The target is the acyl carrier protein from Anaplasmataceae.

Target sequence: MEGDEARMGANGLSPNGGSSSANVSEDVRATVLEAVVDCLKLKDEQKQSLSGTTNLAKDFNLDSLDFVDLIMSLEERFSIEISDEEAQKLETIDDICKYIEGKSGAA

Starting minibinder sequence: SNPAEAARMSLEEQLREVDRIAERHIAKARSPEDMYREELRAALAVKRRFRLVSRRRRKRLFKHLKRRFQRALDALEAAQ

Backbone model:
Amino acid sequence: MEGDEARMGANGLSPNGGSSSANVSEDVRATVLEAVVDCLKLKDEQKQSLSGTTNLAKDFNLDSLDFVDLIMSLEERFSIEISDEEAQKLETIDDICKYIEGKSGAA
Amino acid sequence: SNPAEAARMSLEEQLREVDRIAERHIAKARSPEDMYREELRAALAVKRRFRLVSRRRRKRLFKHLKRRFQRALDALEAAQ
């Protein structure tokens, strides 16, 4: 019943016991990417080009209204509210991820 | 309070409210670049007003907002 971590024996690799913050960041990123793909109806080609530095307006010719729809999807998925001022600062996927991480961890 | 009220409006009433929001922001724009900035601000205002409305209804409202801003942009450019 104790933490049965699969007992790697020699443990040739570093344990995957990194910081919880690192794991939360990956979960946030995955959810953000899902929202972007879903809201923008990205094709497989476009999915392959997604990265943290992808600029949503410039790289996908996203108009203001599609951007706001994405913001609303993010609010729903993460159960948060994003103010008008903060929304206007979110240009890249990294911007979005860092904002959401700050929201969940910041005091 | 306002979002719940907005969600109970008929489509026609909601479109009229979107027009009021759009007109307020269009009045601030003095250049095509201003028009883009004011469109974003108007879209954010529509988001706040109608956040309790279904996604499908919101898409219709945004489409209406976009058409209103496109007409305003065309008029502005014709005057320049």

All structures and effects described here come from computation, not experiment.

In round 1, the binder takes arginine in place of Leu40 (helix 3), with leucine in place of Arg58 and tyrosine in place of Phe62 (helix 4). The variant's predicted binding underperforms the starting design's. Originally, Leu40 touches target Ser64, Arg58 meets Met72 and pairs with Glu76, and Phe62 covers Leu65, Val68 and Met72. The variant cannot be placed reliably, and no single swap can be blamed.

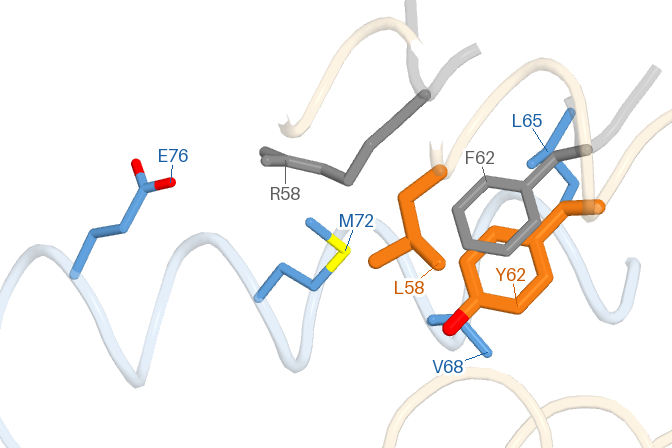
Tyrosine in place of Phe62 and leucine in place of Arg58 near target Leu65, Val68, Met72 and Glu76, with old side chains gray, new ones orange and target residues blue. Only one of the repeated predictions is pictured each time, with dashes for its possible hydrogen bonds; a bond that most other predictions lack is treated as absent in the text.

Round 2 puts leucine in place of binder Arg48, on helix 3, and is predicted to bind more loosely than the starting design. Both side chains only graze target Asp84, so the contacts explain little, though losing a positive charge near that aspartate may matter.

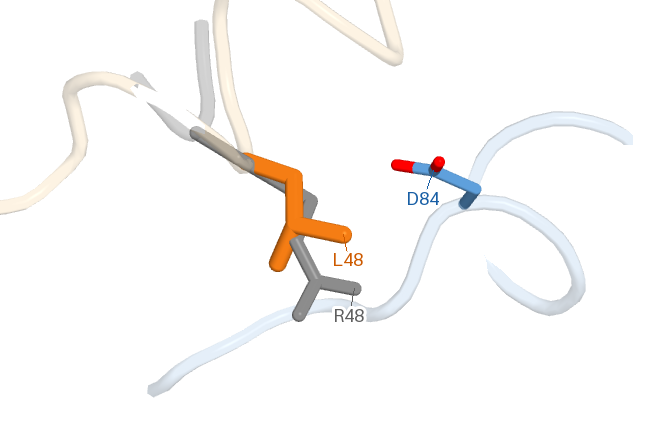
Leucine in place of Arg48, beside target Asp84.

Round 3 looks at methionine in place of binder Glu39, on helix 3, which leaves predicted binding about the same. Glutamate brushes target Ser64 and Leu65, while methionine settles against Ser64, apparently to little benefit. The starting design is kept.

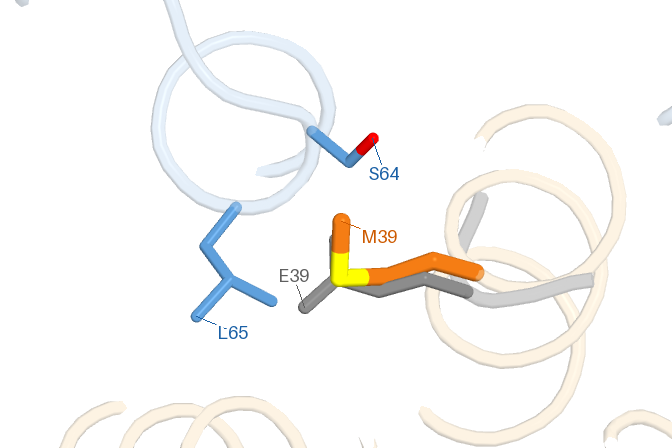
Methionine in place of Glu39, beside target Ser64 and Leu65.

In round 4, the binder takes lysine in place of Leu40, tryptophan in place of Arg48 and leucine in place of Phe62. Its predicted binding far outperforms the starting design's, and all three swaps are carried forward. Trp48 spreads its broad ring over target Glu81, Ile82, Ser83 and Asp84, a stretch the arginine hardly reached. Position 40 shifts from target Ser64 to Phe67, and the smaller Leu62 keeps Leu65 but gives up Val68 and Met72. Binder Glu39, Leu44 and Lys47 also gain contact with target Ser64, Phe67 and Glu75, respectively. This round alone cannot apportion the credit.

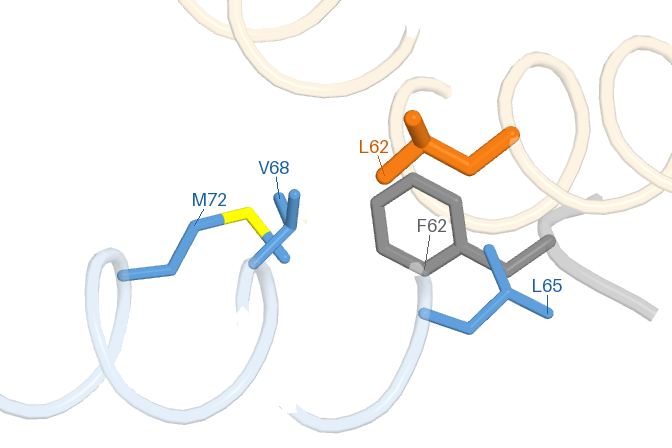
Leucine in place of Phe62, beside target Leu65, Val68 and Met72.

Round 5 combines glutamate in place of binder Arg41 (helix 3), isoleucine in place of Arg51 (the following loop) and arginine in place of Lys59 (helix 4). Binding is predicted to be far looser than for the best design so far. Arg41 lay against target Gln88, while Arg51 and Lys59 formed salt bridges with Glu81 and Asp69. No dependable complex emerges, perhaps because the binder sheds positive charge opposite an acidic surface.

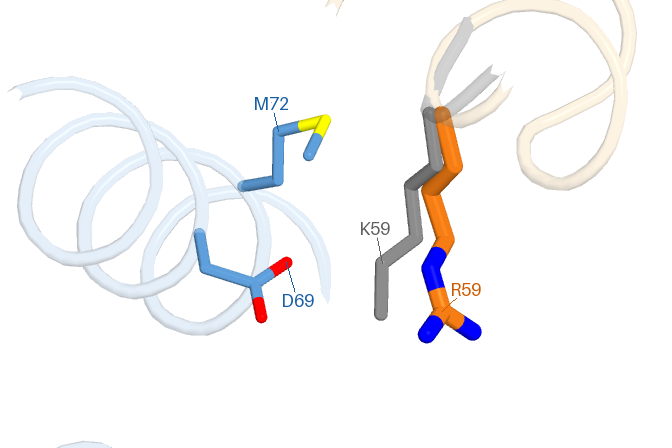
Arginine in place of Lys59, overlaid on the earlier design's pose, beside target Asp69 and Met72.

Round 6 examines arginine in place of binder Trp48, which greatly impairs predicted binding. Arginine forms a salt bridge with target Asp84 but gives up the ring's coverage of Glu81 through Asp84. Binder Lys47 loses its hydrogen bond to the target's Ile82 backbone, and Leu44 leaves Val68. New hydrogen bonds from binder Glu39 and Arg41 do not compensate. This isolated reversal shows that Trp48 matters, probably as a broad surface that also steadies its neighbors.

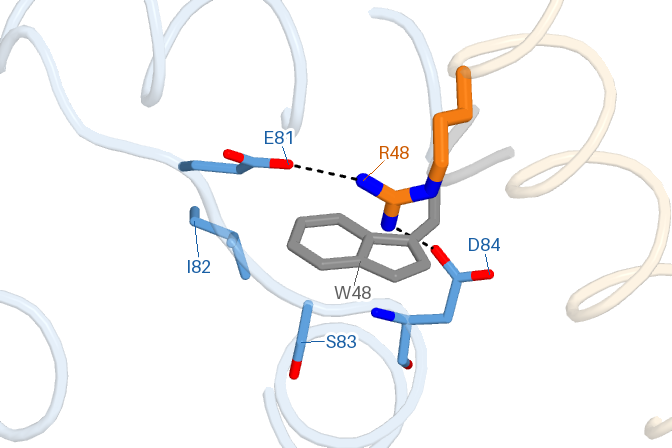
Arginine in place of Trp48, beside target Glu81, Ile82, Ser83 and Asp84.

In round 7, the binder takes arginine in place of Glu39 and tryptophan in place of Ala45 (helix 3), with methionine in place of Arg55 (helix 4). Its predicted binding falls far short of the best design so far. Glu39 touched target Ser64, and Ala45 skimmed Asp84. Arg55 bridged Asp69 and Glu76, hydrogen-bonded to the Asp69 backbone and rested on Met72. Methionine cannot replace those polar links, but with three swaps and an uncertain placement, the cause remains open.

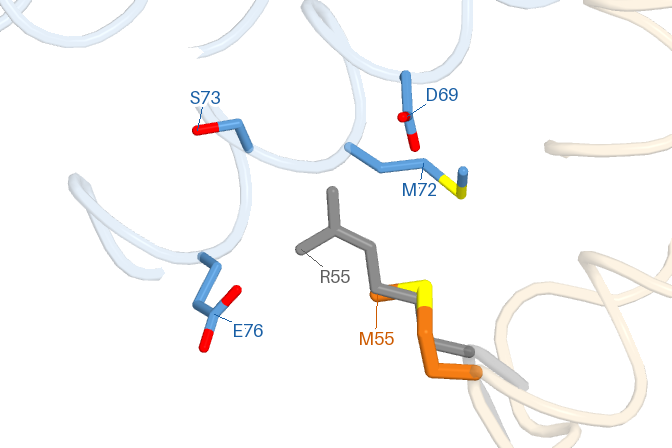
Methionine in place of Arg55, overlaid on the earlier design's pose, beside target Asp69, Met72, Ser73 and Glu76.

Round 8 brings arginine in place of binder Lys47 (helix 3), arginine in place of Trp48 and phenylalanine in place of Leu62. Predicted binding is much looser. Arg47 keeps most of lysine's contacts, and both new arginines pair with target Asp84. Phe62 trades target Leu65 for Val68 and Met72, while binder Leu44 loses Phe67. Removing Trp48 was very costly by itself and could account for the result.

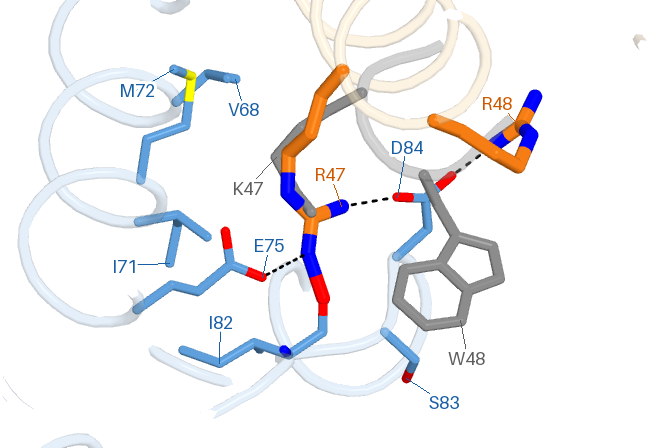
Arginine in place of both Lys47 and Trp48, beside target Val68, Ile71, Met72, Glu75, Ile82, Ser83 and Asp84.

Round 9 turns to methionine in place of binder Lys63, on helix 4, which sharply weakens predicted binding. Lysine only grazes target Leu65, yet the variant has no reliable placement. So faint a contact does not explain the loss.

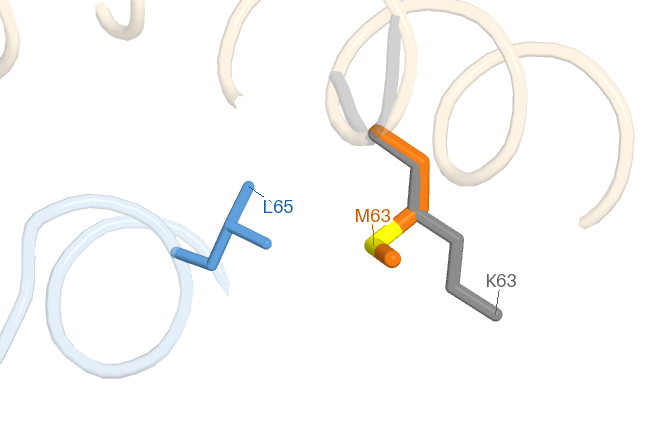
Methionine in place of Lys63, overlaid on the earlier design's pose, beside target Leu65.

In round 10, the variant with glutamine in place of binder Leu62 underperforms the best design so far in predicted binding. Glutamine keeps target Leu65 and adds Val68, but a polar amide probably suits these hydrophobic side chains less well. Binder Leu44 also loses target Val68, and Lys47 no longer lies along Glu75.

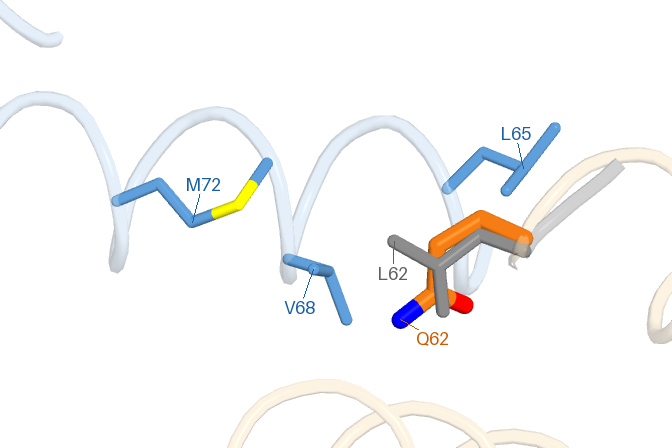
Glutamine in place of Leu62, beside target Leu65, Val68 and Met72.

Round 11 puts tryptophan in place of binder Arg58, and binding is expected to be far looser. Arginine skims target Met72 and Glu75, whereas tryptophan presses against Val68, Asp69 and Met72. Binder Lys66 gains contact with target Asp63, but Lys47 loses its packing against Ile71 and Glu75. The bulky ring may gain its surface at Lys47's expense, and it also removes a positive charge.

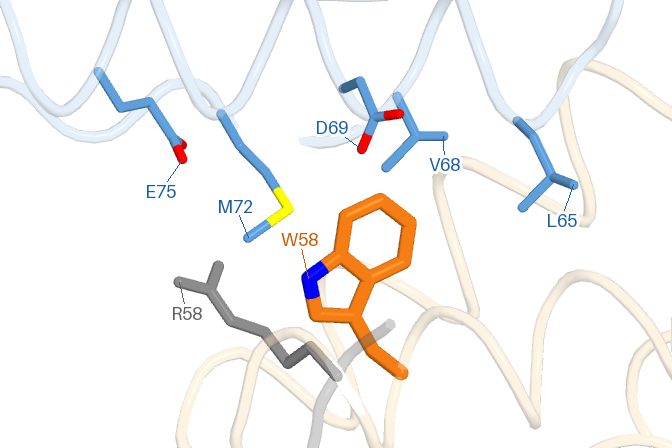
Tryptophan in place of Arg58, beside target Leu65, Val68, Asp69, Met72 and Glu75.

Round 12 looks at arginine in place of binder Leu44, on helix 3, which severely impairs predicted binding. Leucine nestles among target Phe67, Val68, Asp84, Ala87 and Gln88. With arginine, no convincing complex is found, plausibly because a long, charged side chain fits this partly hydrophobic site poorly.

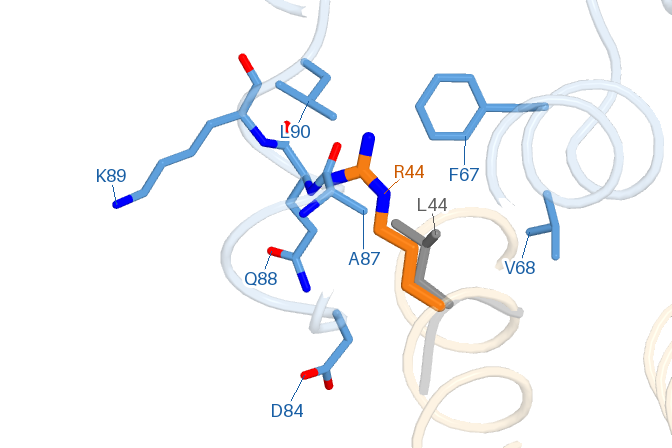
Arginine in place of Leu44, overlaid on the earlier design's pose, beside target Phe67, Val68, Asp84, Ala87, Gln88, Lys89 and Leu90.

In round 13, the variant with histidine in place of binder Lys40 outperforms the best design so far in predicted binding, and the swap is carried forward. Lysine met only target Phe67. Histidine keeps that contact, adds Asp63 and Ser64, and hydrogen-bonds to the backbone of target Leu62. Binder Tyr36 and Glu39 gain hydrogen bonds to the target's Ala57 backbone and Ser64, and Lys63 settles against Leu65, although Leu44 loses Val68 and Lys47 some contact with Glu75. A ring that can both pack and hydrogen-bond seems suited to this junction of loop and helix.

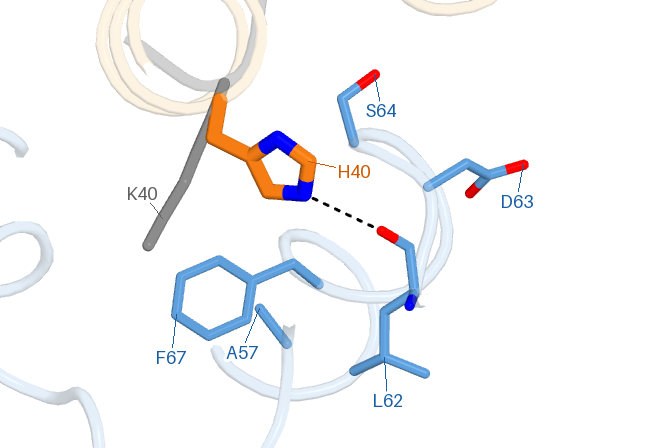
Histidine in place of Lys40, beside target Ala57, Leu62, Asp63, Ser64 and Phe67.

Round 14 puts asparagine in place of binder His40, and predicted binding is far looser than for the best design so far. The smaller side chain only brushes target Ser64, giving up the ring's packing and hydrogen bond. Binder Tyr36 also loses its bonds to the backbone of target Ala57 and Leu62. Polarity alone appears insufficient here.

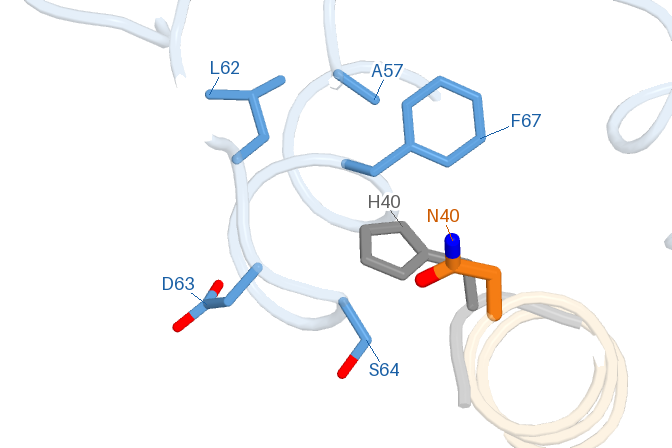
Asparagine in place of His40, beside target Ala57, Leu62, Asp63, Ser64 and Phe67.

Round 15 examines serine in place of binder Glu33 and glutamate in place of Ala43 (both helix 3), with leucine in place of Lys59. Together they greatly weaken predicted binding. Glu33 had no lasting contact, Ala43 skimmed target Ser64 and Val68, and Lys59 skimmed Leu65. The variant's placement is uncertain. Glutamate may crowd a space that suits alanine, but the contacts do not settle this.

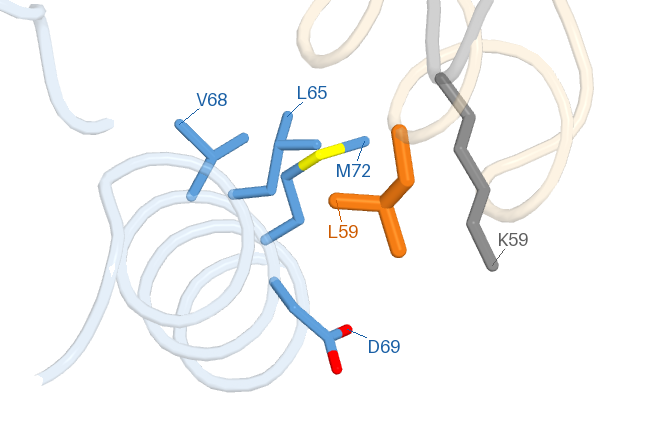
Leucine in place of Lys59, beside target Leu65, Val68, Asp69 and Met72.

In round 16, the binder takes aspartate in place of Glu33, glutamate in place of Lys47 and arginine in place of Lys63. Its predicted binding trails the best design so far by a wide margin, with no trustworthy placement. Glu33 had no stable partner, and Lys63 touched target Leu65. Lys47 ran along target Val68, Ile71 and Met72, paired with Glu75 and hydrogen-bonded to the Ile82 backbone. Reversing its charge is the likeliest cause, though that swap is not isolated.

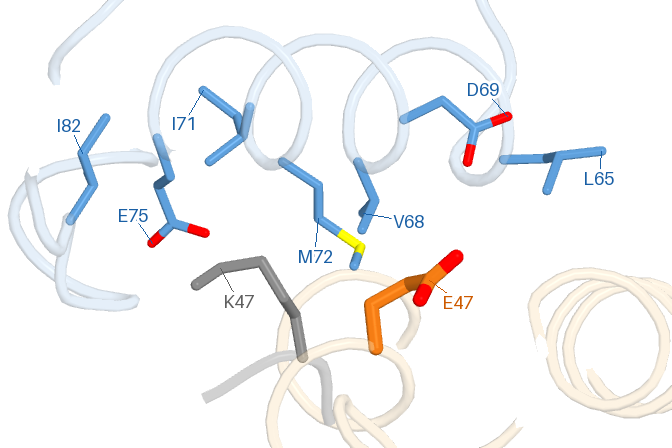
Glutamate in place of Lys47, beside target Leu65, Val68, Asp69, Ile71, Met72, Glu75 and Ile82.

Round 17 puts aspartate in place of binder Arg51, and binding is expected to be much looser. Arginine only grazes target Glu81 in this design, but aspartate brings negative charge close to Glu75 and Glu81. Although binder Arg58 gains target Met72, Lys47 loses its bond to Ile82 and Trp48 leaves Glu81. Repulsion probably unsettles these neighbors.

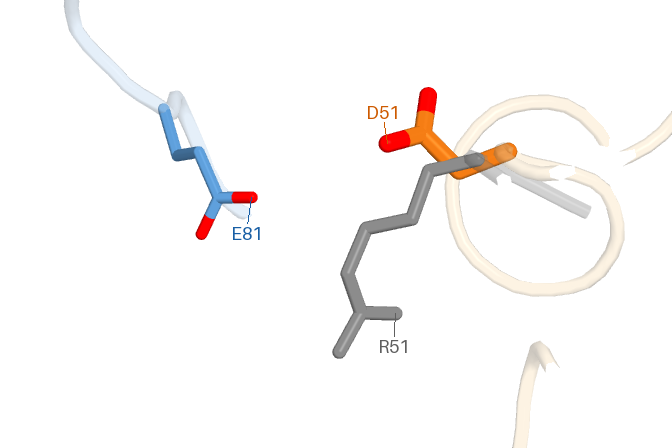
Aspartate in place of Arg51, beside target Glu81.

Round 18 looks at isoleucine in place of binder Glu33, phenylalanine in place of Leu44 and glycine in place of Ala45, which together strongly impair predicted binding. Position 33 still has no steady contact, and glycine loses alanine's light touch on target Asp84. Phe44 adds target Val68 and Ile71 but leaves Gln88. Binder Ala43, Arg55 and Arg58 gain contacts, while Tyr36 and His40 lose hydrogen bonds to the target's Ala57 and Leu62 backbone. The larger ring may shift helix 3, or glycine may destabilize it.

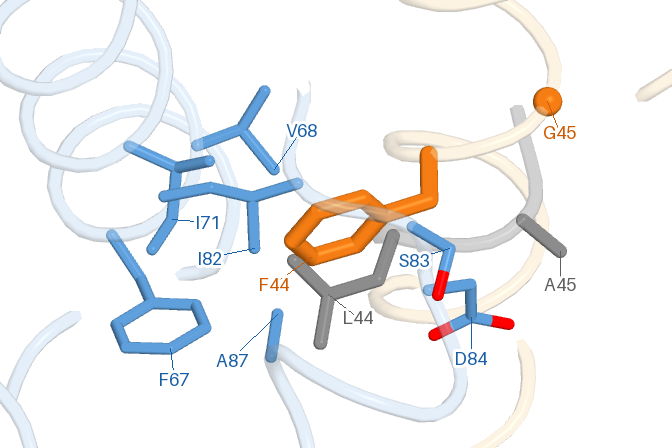
Phenylalanine in place of Leu44 and glycine in place of Ala45, beside target Phe67, Val68, Ile71, Ile82, Ser83, Asp84 and Ala87.

The best design overall comes from round 13, with histidine in place of Leu40, tryptophan in place of Arg48 and leucine in place of Phe62. It is predicted to bind far better than the starting design, through a confidently modelled interface.

Final sequence: SNPAEAARMSLEEQLREVDRIAERHIAKARSPEDMYREEHRAALAVKWRFRLVSRRRRKRLLKHLKRRFQRALDALEAAQ

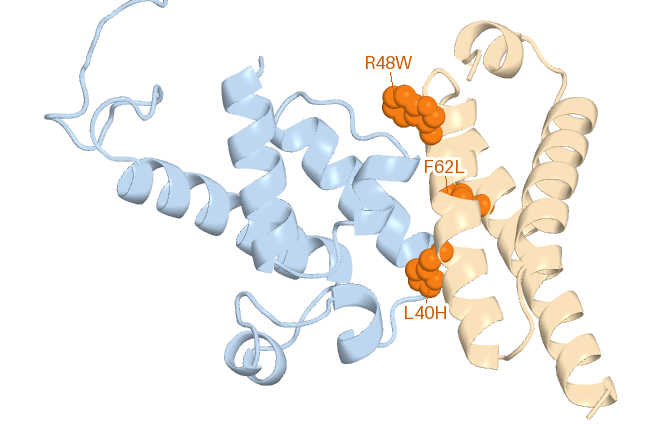
The whole final complex, with the target pale blue, the binder pale orange and side chains that differ from the start as orange spheres.

The predictions favor a binder whose helix 3 carries most of the interface. It offers tryptophan at 48 to cover target Glu81 through Asp84, leucine at 44 against Phe67 and Ala87, and histidine at 40 to hydrogen-bond, alongside Tyr36, to the backbone of target Leu62. Lysine at 47 crosses target Val68, Ile71 and Met72 to reach Glu75. On helix 4, leucine at 62 meets target Leu65 and Val68, while Arg55 pairs with Asp69 and Glu76, and Lys66 with Asp63.

The predictions also favor keeping the binder's positive charges around this acidic surface, even at lightly engaged positions such as 51, 58 and 63. They argue against aspartate at 51, arginine at 44, glutamine at 62, tryptophan at 58 and smaller substitutes for the rings at 40 and 48. Added contacts tend not to help when they come at the cost of those made by binder Tyr36, His40, Lys47 or Trp48.